Q: The target is a DUF3024 domain-containing protein, or possibly one domain of it: MMRSAAMTSANLRLSPHPNDLDRKRIERGLENRKRYRYVSPLVKATAGGYHISSPCCSRNIDPEGGIVDVALLIHEVDTGRWQLYAREHAARRWGLHSIHEKLSDALEEINLDPERIFWQ

The starting binder is a nanobody, numbered sequentially along its chain: EVQLVESGGGLVQPGGSLRLSCAASGVTFSRYLVGWFRQAPGKGREFVATHPHPYKPDRTNYADSVKGRFTISRDNAGNSVYLQMNSLRAEDTAVYYCLFQTLYISDGGGPYKYWGQGTQVTVSS

Predicted starting complex, target first:
């Protein structure tokens, strides 16, 4: 693995996220989602951001009705922007969906979900 | 081994143009978000432009300070990304870095980023 010389990641790895204030803000913001309003999503702190999961509402994703991954929000300290990842369930990975300047813009994308990527 | 090499920087008068190039090797180019950042003396690294998805070109994004003057483009076949800089101003003076960032995170891993060494752009009379 080769690392670029411009700035080391160690010098820029300080992030104000996760924190409990923004975790709760995300929980409250998800109340505005268009679909699956009858379940309570879980928002957990993770390195550099927040992991959103939900009780399963789709037989296609989890026939047993467990907890499924919905979204991963990462605050990138180098850019000051939010990276929004969607879950690729079959491949068991997160794929970068979009980048937003503000957390509220990322939450709006999750809540509107016009492509049915987050709330399947 | 992933290597990114920027080129095209130089000295230019205000109002002039430059085209920056970033050539990548050691990667499957279509699997990356690509972008340009800059760092002026005494300041932090500043976002300039991204072309975040090889198959969703409408997701291109620019810093407000460069909108309408700068254009990012990518050549997936040639493993290159470009920044066309027009109507240059003194405040555009900086070292410009290209970024390649992975589009996917497997469980247990984070996104990985590759930065170039930088190319100097100086806008001065």
């Amino acid at each position: 693995m080769m690392r670029s010389a411009a700035m080391t990641s160690a010098n820029l790895r300080l992030s104000p996220h996760p924190n409990d204030l923004d975790r709760k803000r995300i929980e409250r913001g998800l109340e505005n989602r268009k679909r699956y309003r009858y379940v309570s999503p879980l928002v957990k702190a993770t390195a550099g951001g927040y992991h959103i999961s939900s009780p399963c509402c789709s037989r296609n994703i989890d026939p047993e009705g467990g907890i499924v991954d919905v979204a991963l929000l990462i605050h990138e300290v180098d850019t000051g922007r939010w990276q929004l990842y969607a879950r690729e369930h079959a491949a068991r990975r997160w794929g970068l969906h979009s980048i937003h300047e503000k957390l509220s813009d990322a939450l709006e994308e999750i809540n509107l979900d016009p492509e049915r990527i987050f709330w399947q | 081994e992933v290597q990114l090499v920027e080129s095209g920087g130089g000295l230019v008068q205000p109002g002039g143009s430059l085209r920056l190039s970033c050539a990548a090797s050691g990667v499957t180019f279509s699997r990356y978000l690509v972008g340009w950042f800059r760092q002026a003396p005494g300041k932090g690294r500043e976002f300039v432009a991204t072309h975040p998805h090889p198959y969703k070109p409408d997701r291109t994004n620019y810093a407000d300070s460069v909108k309408g003057r700068f254009t990012i483009s990518r050549d997936n076949a040639g493993n290159s990304v470009y920044l066309q800089m027009n109507s240059l101003r003194a405040e555009d003076t900086a070292v410009y870095y290209c970024l390649f960032q992975t589009l996917y995170i497997s469980d247990g891993g984070g996104p990985y980023k590759y930065w170039g060494q930088g190319t100097q752009v100086t806008v001065s009379s």

A: All structures and binding outcomes here come from computation, not experiment.

Q: The first trial is I to E at position 105, in the binder's CDR3. How does it rate for predicted binding?

A: Very harmful, most likely. I105 packs against the target's Y85 and W94 and forms a backbone hydrogen bond with W94. With glutamate, no reliable pose emerges. A charge is probably costly to bury against these aromatic rings.

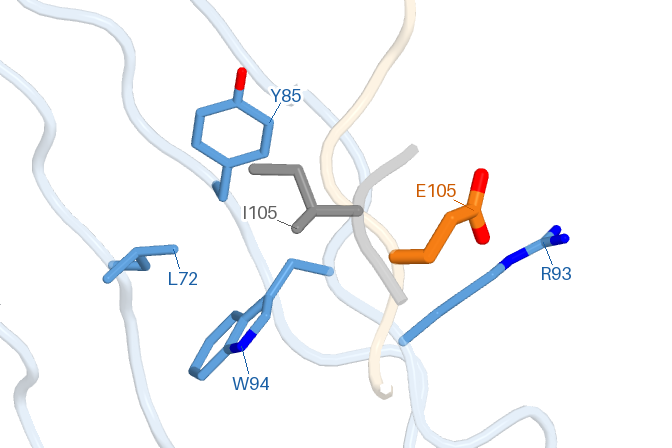
I to E at position 105, laid onto the parent's pose near Y85 and W94, with the old side chain gray, the new one orange and target residues blue. Only one of the repeated predictions is pictured each time, with dashes for its possible hydrogen bonds; the discussion ignores those that don't recur across predictions.

Q: Up, down or flat: where does K to R at CDR3 position 113 send predicted binding?

A: Down. K113 rests against the target's E76 and forms salt bridges with E76 and D78. Arginine keeps the charge, yet its placement on the target is uncertain, so the contacts cannot explain the loss.

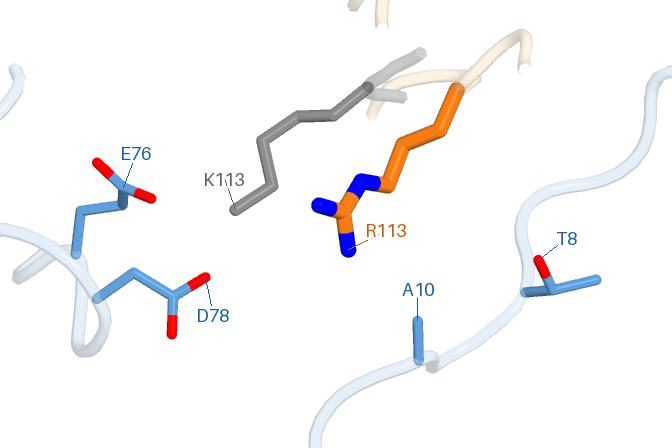
K to R at position 113, with the target's E76 and D78.

Q: What should we expect from D to S at position 107, also in CDR3?

A: Expect roughly unchanged binding. Serine gives up the salt bridge to the target's R87 and finds no lasting contact. The pose moves, and the binder's R31 no longer sits near the like-charged target residue R93. Either the bridge is worth little or that relief offsets it. The parent stays.

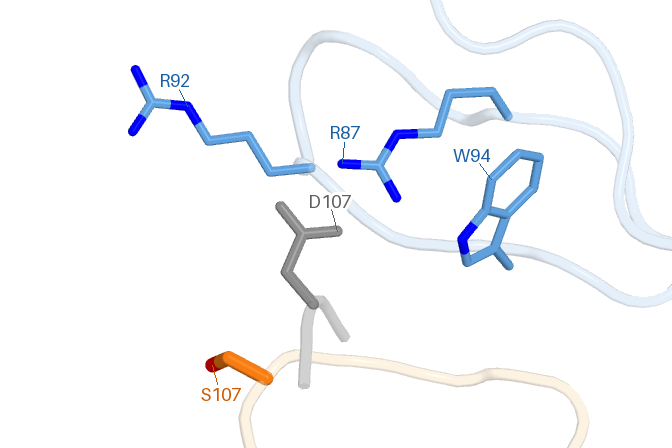
D to S at position 107, with the target's R87, R92 and W94.

Q: True or false: with L to D at position 33, in CDR1, the binder is predicted to bind less well than the parent.

A: True, and by a wide margin. L33 lies against the target's L96, while the aspartate variant has no dependable pose. A short, charged side chain is presumably a poor partner for that leucine.

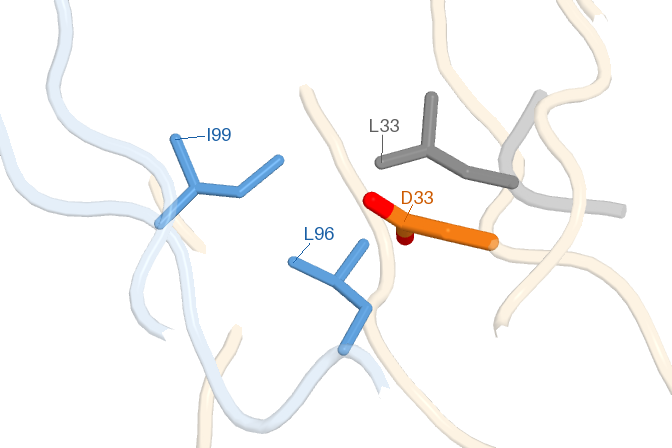
L to D at position 33, with the target's L96 and I99.

Q: How do R to G at position 59, in CDR2, and Y to W at position 112, in CDR3, alter recognition of the target?

A: Predicted recognition is about the same. R59 only grazes the target's H97, and glycine has no stable contact. Y112 has none either, and tryptophan just brushes the target's R3. As the pose adjusts, the binder's H53 meets H97 and its Y55 hydrogen bonds to E88, while the D107 salt bridge and the R31 repulsion disappear. Gains and losses may cancel, and neither change is kept.

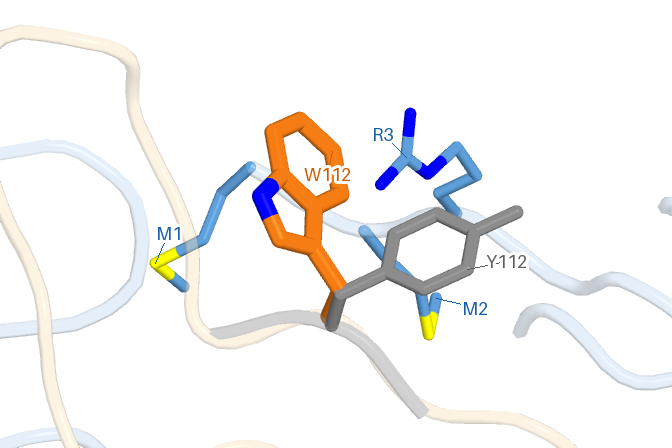
Y to W at position 112, with the target's M1, M2 and R3.

Q: Is P to I at position 52, in CDR2, an improvement?

A: Yes, a predicted improvement. Proline hardly reaches the target's I99, whereas isoleucine, in a shifted pose, packs against L96, S98 and I99. Covering this largely hydrophobic stretch of strand seems to outweigh a new closeness between two acids, the binder's D64 and the target's E101. This variant becomes the parent.

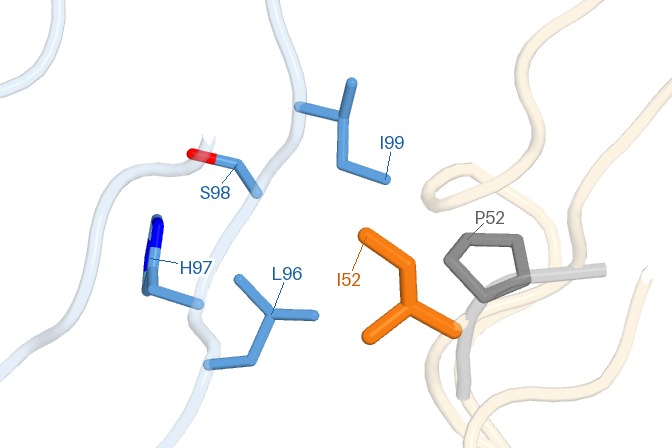
P to I at position 52, with target residues L96 through I99.

Q: How does K to L at position 113 rate?

A: Most likely beneficial to predicted binding. Lysine's salt bridge to the target's E76 gives way to leucine packing against the same residue. The binder resettles: I105 reaches the target's L72, framework W115 meets T79, V2 gains a backbone hydrogen bond to S4, and D64 leaves E101. An exposed salt bridge often earns little, so the better overall fit plausibly matters more. The parent now carries I52 and L113.

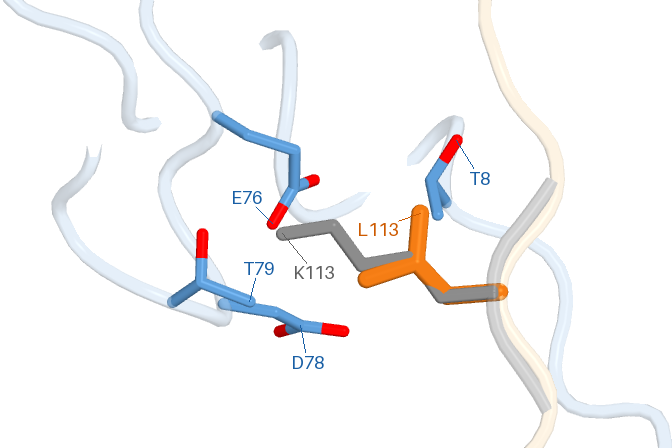
K to L at position 113, with the old binder laid onto the new pose near the target's E76, D78 and T79.

Q: Up, down or flat for L to R at position 113?

A: Sharply down, in the prediction. Arginine still lies against the target's E76 and adds salt bridges to E76 and D78. But the pose moves, costing the binder its I105 contact with L72 and its V2 bond to S4. Matching the local charge apparently does not repay a poorer fit elsewhere.

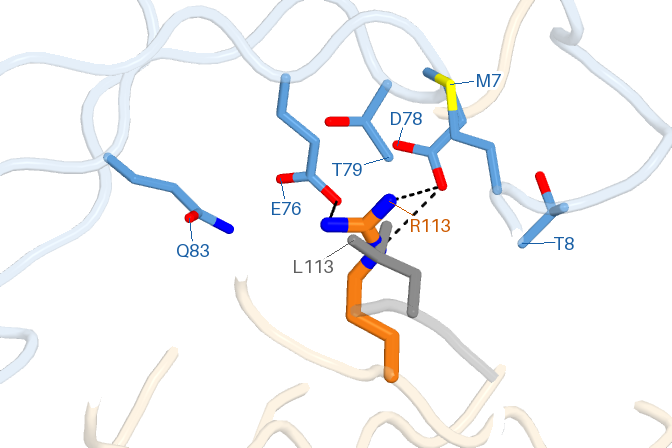
L to R at position 113, with the target's E76, D78, T79 and Q83.

Q: What should we expect from Y to K at position 55, in CDR2, together with L to K at position 113?

A: Expect weaker binding, likely. Neither residue at 55 holds a contact. K113 regains its salt bridge to the target's E76, but I105 loses L72, W115 loses T79, and D64 again approaches E101. This largely undoes the leucine's gains, which points to position 113, though a contribution from 55 cannot be excluded.

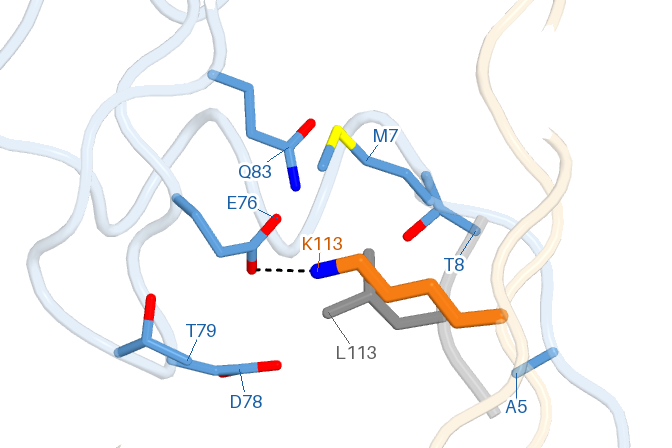
L to K at position 113, with the target's E76, D78, T79 and Q83.

Q: True or false: R to T at position 59 plus D to T at position 107 leaves predicted binding below the parent's.

A: False; it is predicted to bind about as well. In this parent, R59 packs and hydrogen bonds with the target's H97 and forms salt bridges with E109 and E115, all of which threonine loses. T107 drops the R87 bridge, keeps a hydrogen bond to W94 and adds packing on H51. The shifted pose also costs L33 its packing and V2 its bond. The contacts do not explain why so much loss is tolerated. The parent stays.

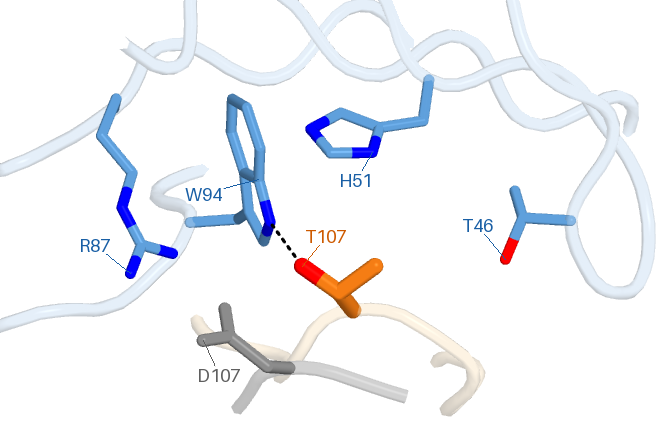
D to T at position 107, with the target's T46, H51, R87 and W94.

Q: How do D to L at position 107 and G to L at position 110, both in CDR3, alter recognition?

A: Predicted recognition improves. L107 trades aspartate's bonds to the target's R87 and W94 for packing on H51. L110 lightly touches A47, G48 and I74, where glycine holds nothing. In the new pose, the binder's G108 gains a backbone hydrogen bond to T46, Y104 hydrogen bonds to R93, and I52 packs on I99. Meanwhile V2 loses S4, Y104 leaves E88, and I105 stops packing on W94. Extra nonpolar contact may help seat the loop, but neither leucine can be credited alone. Both join the parent.

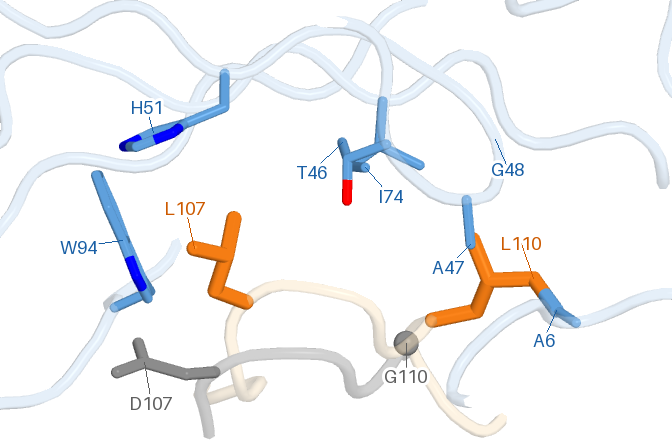
D to L at position 107 and G to L at position 110, with the target's T46, A47, G48, H51 and I74.

Q: Does Y to F at CDR3 position 104 improve binding?

A: No; predicted binding is neither better nor worse. Phenylalanine loses the hydrogen bond to the target's R93 but still packs on R93 and G95, and the binder's L110 picks up L12. The hydroxyl seems dispensable as long as the ring remains. The parent keeps tyrosine.

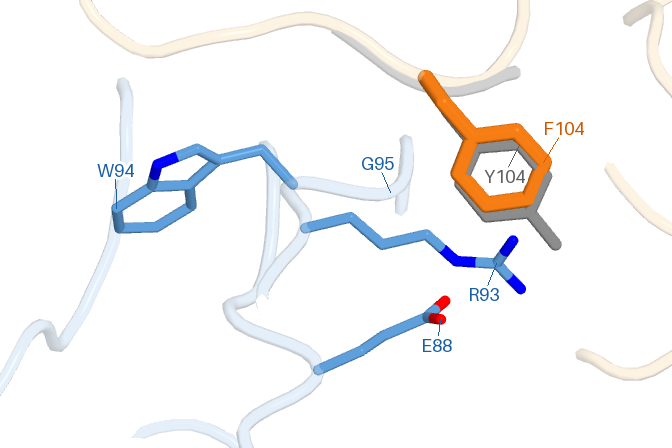
Y to F at position 104, with the target's E88, R93 and G95.

Q: How does L to Y at position 33, with L to P at position 110, rate?

A: Very harmful to predicted binding. Tyrosine packs on the target's L96 and I99, as leucine does. P110 contacts S9, A10 and L12 instead of A47, G48 and I74. The ring may crowd its site, or proline may bend CDR3 unfavorably; this pair cannot tell us which.

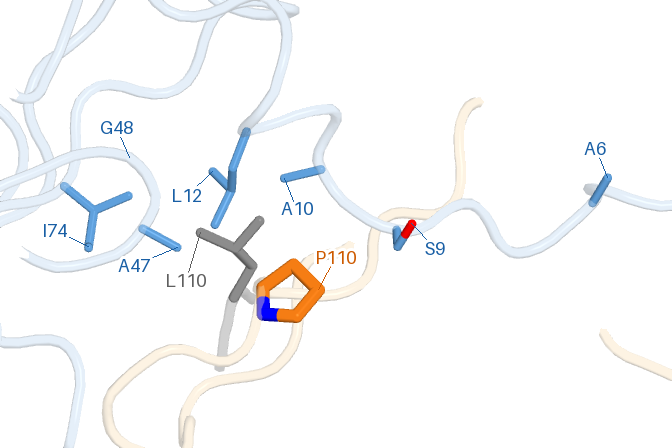
L to P at position 110, with the target's S9, A10, L12, A47, G48 and I74.

Q: Up, down or flat for L to P at CDR3 position 103, with L to G at position 110?

A: Far down, as modelled. P103 keeps a backbone hydrogen bond with the target's L96 but loses leucine's packing there. G110 only skims L12, and the binder's Y114 gains contact with A5. Proline has no amide hydrogen and suits strand pairing poorly, so it is a plausible cause, though the loss of L110 may contribute.

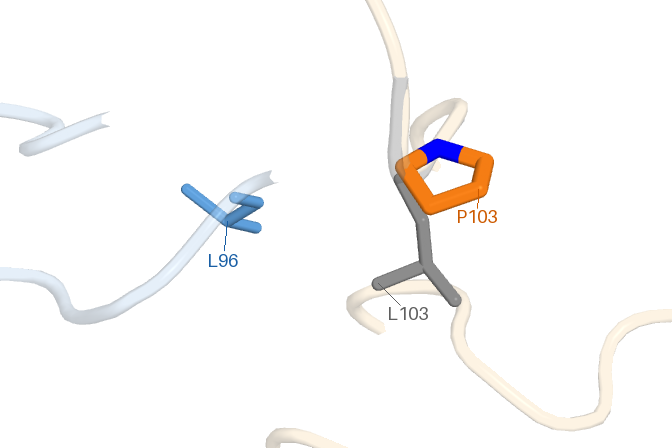
L to P at position 103, with the target's L96.

Q: What should we expect from I to P at position 52?

A: Expect weaker binding, likely. Isoleucine's packing on the target's L96, S98 and I99 vanishes, proline finds no replacement, and the pose moves. This single reversal supports the view that isoleucine's reach matters.

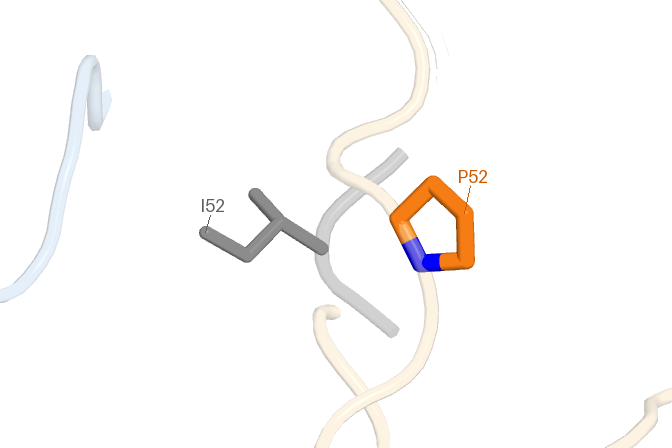
I to P at position 52, with the old binder laid onto the new pose and no target residue near enough to draw.

Q: True or false: I to R at position 52, with L to F at position 110, lowers predicted binding.

A: True, and greatly. Arginine holds none of isoleucine's contacts. F110 packs on the target's L12 and A47, but the pose changes and the binder's G108 loses its bond to T46. Lost packing at 52 fits the proline result, although phenylalanine's bulk may share the blame.

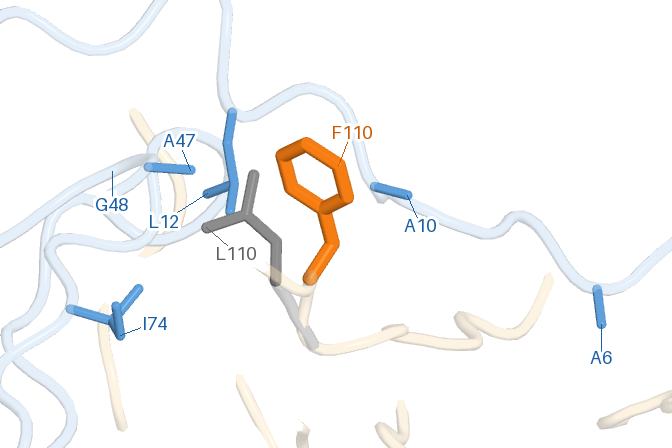
L to F at position 110, with the target's L12, A47, G48 and I74.

Q: Which design is best overall?

A: The one carrying I52, L107, L110 and L113. It has a confidently modelled interface and is predicted to bind far better than the start: EVQLVESGGGLVQPGGSLRLSCAASGVTFSRYLVGWFRQAPGKGREFVATHIHPYKPDRTNYADSVKGRFTISRDNAGNSVYLQMNSLRAEDTAVYYCLFQTLYISLGGLPYLYWGQGTQVTVSS

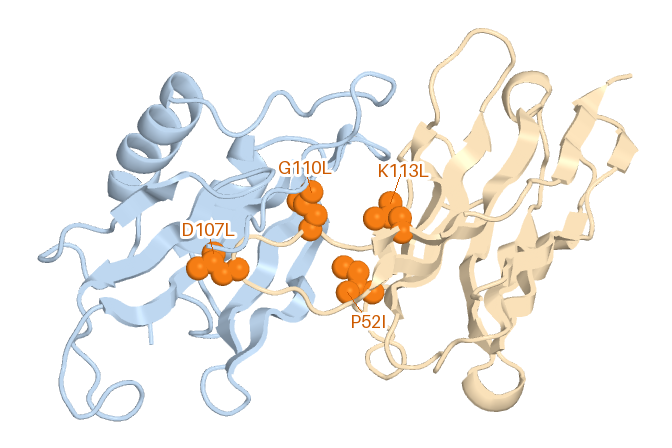
The final complex, with the target pale blue, the binder pale orange and the side chains that differ from the start as orange spheres.

Q: What does this target want from a binder?

A: The predictions favor hydrophobic packing around backbone pairing with an exposed strand. The binder's L103 and I105 hydrogen bond to the backbone of the target's L96 and W94, with I105 also packing on L72 and Y85. Between them, either tyrosine or phenylalanine at 104 serves against R93 and G95. Aliphatic side chains at binder positions 33 and 52 cover the target's L96 and I99. Leucine is preferred at 113, even beside the acidic E76, and leucines at 107 and 110 are favored as a pair. The binder's F37, F47, H53, Q101 and W115 add contacts, but their importance is untested.

The predictions argue against acids at 33 or 105, lysine or arginine at 113, and proline at 52. Arginine at 52, tyrosine at 33, proline at 103 and replacements for L110 are also suspect, though seen only in paired changes. On this surface, a salt bridge appears to be worth less than a side chain that lets the whole binder sit well.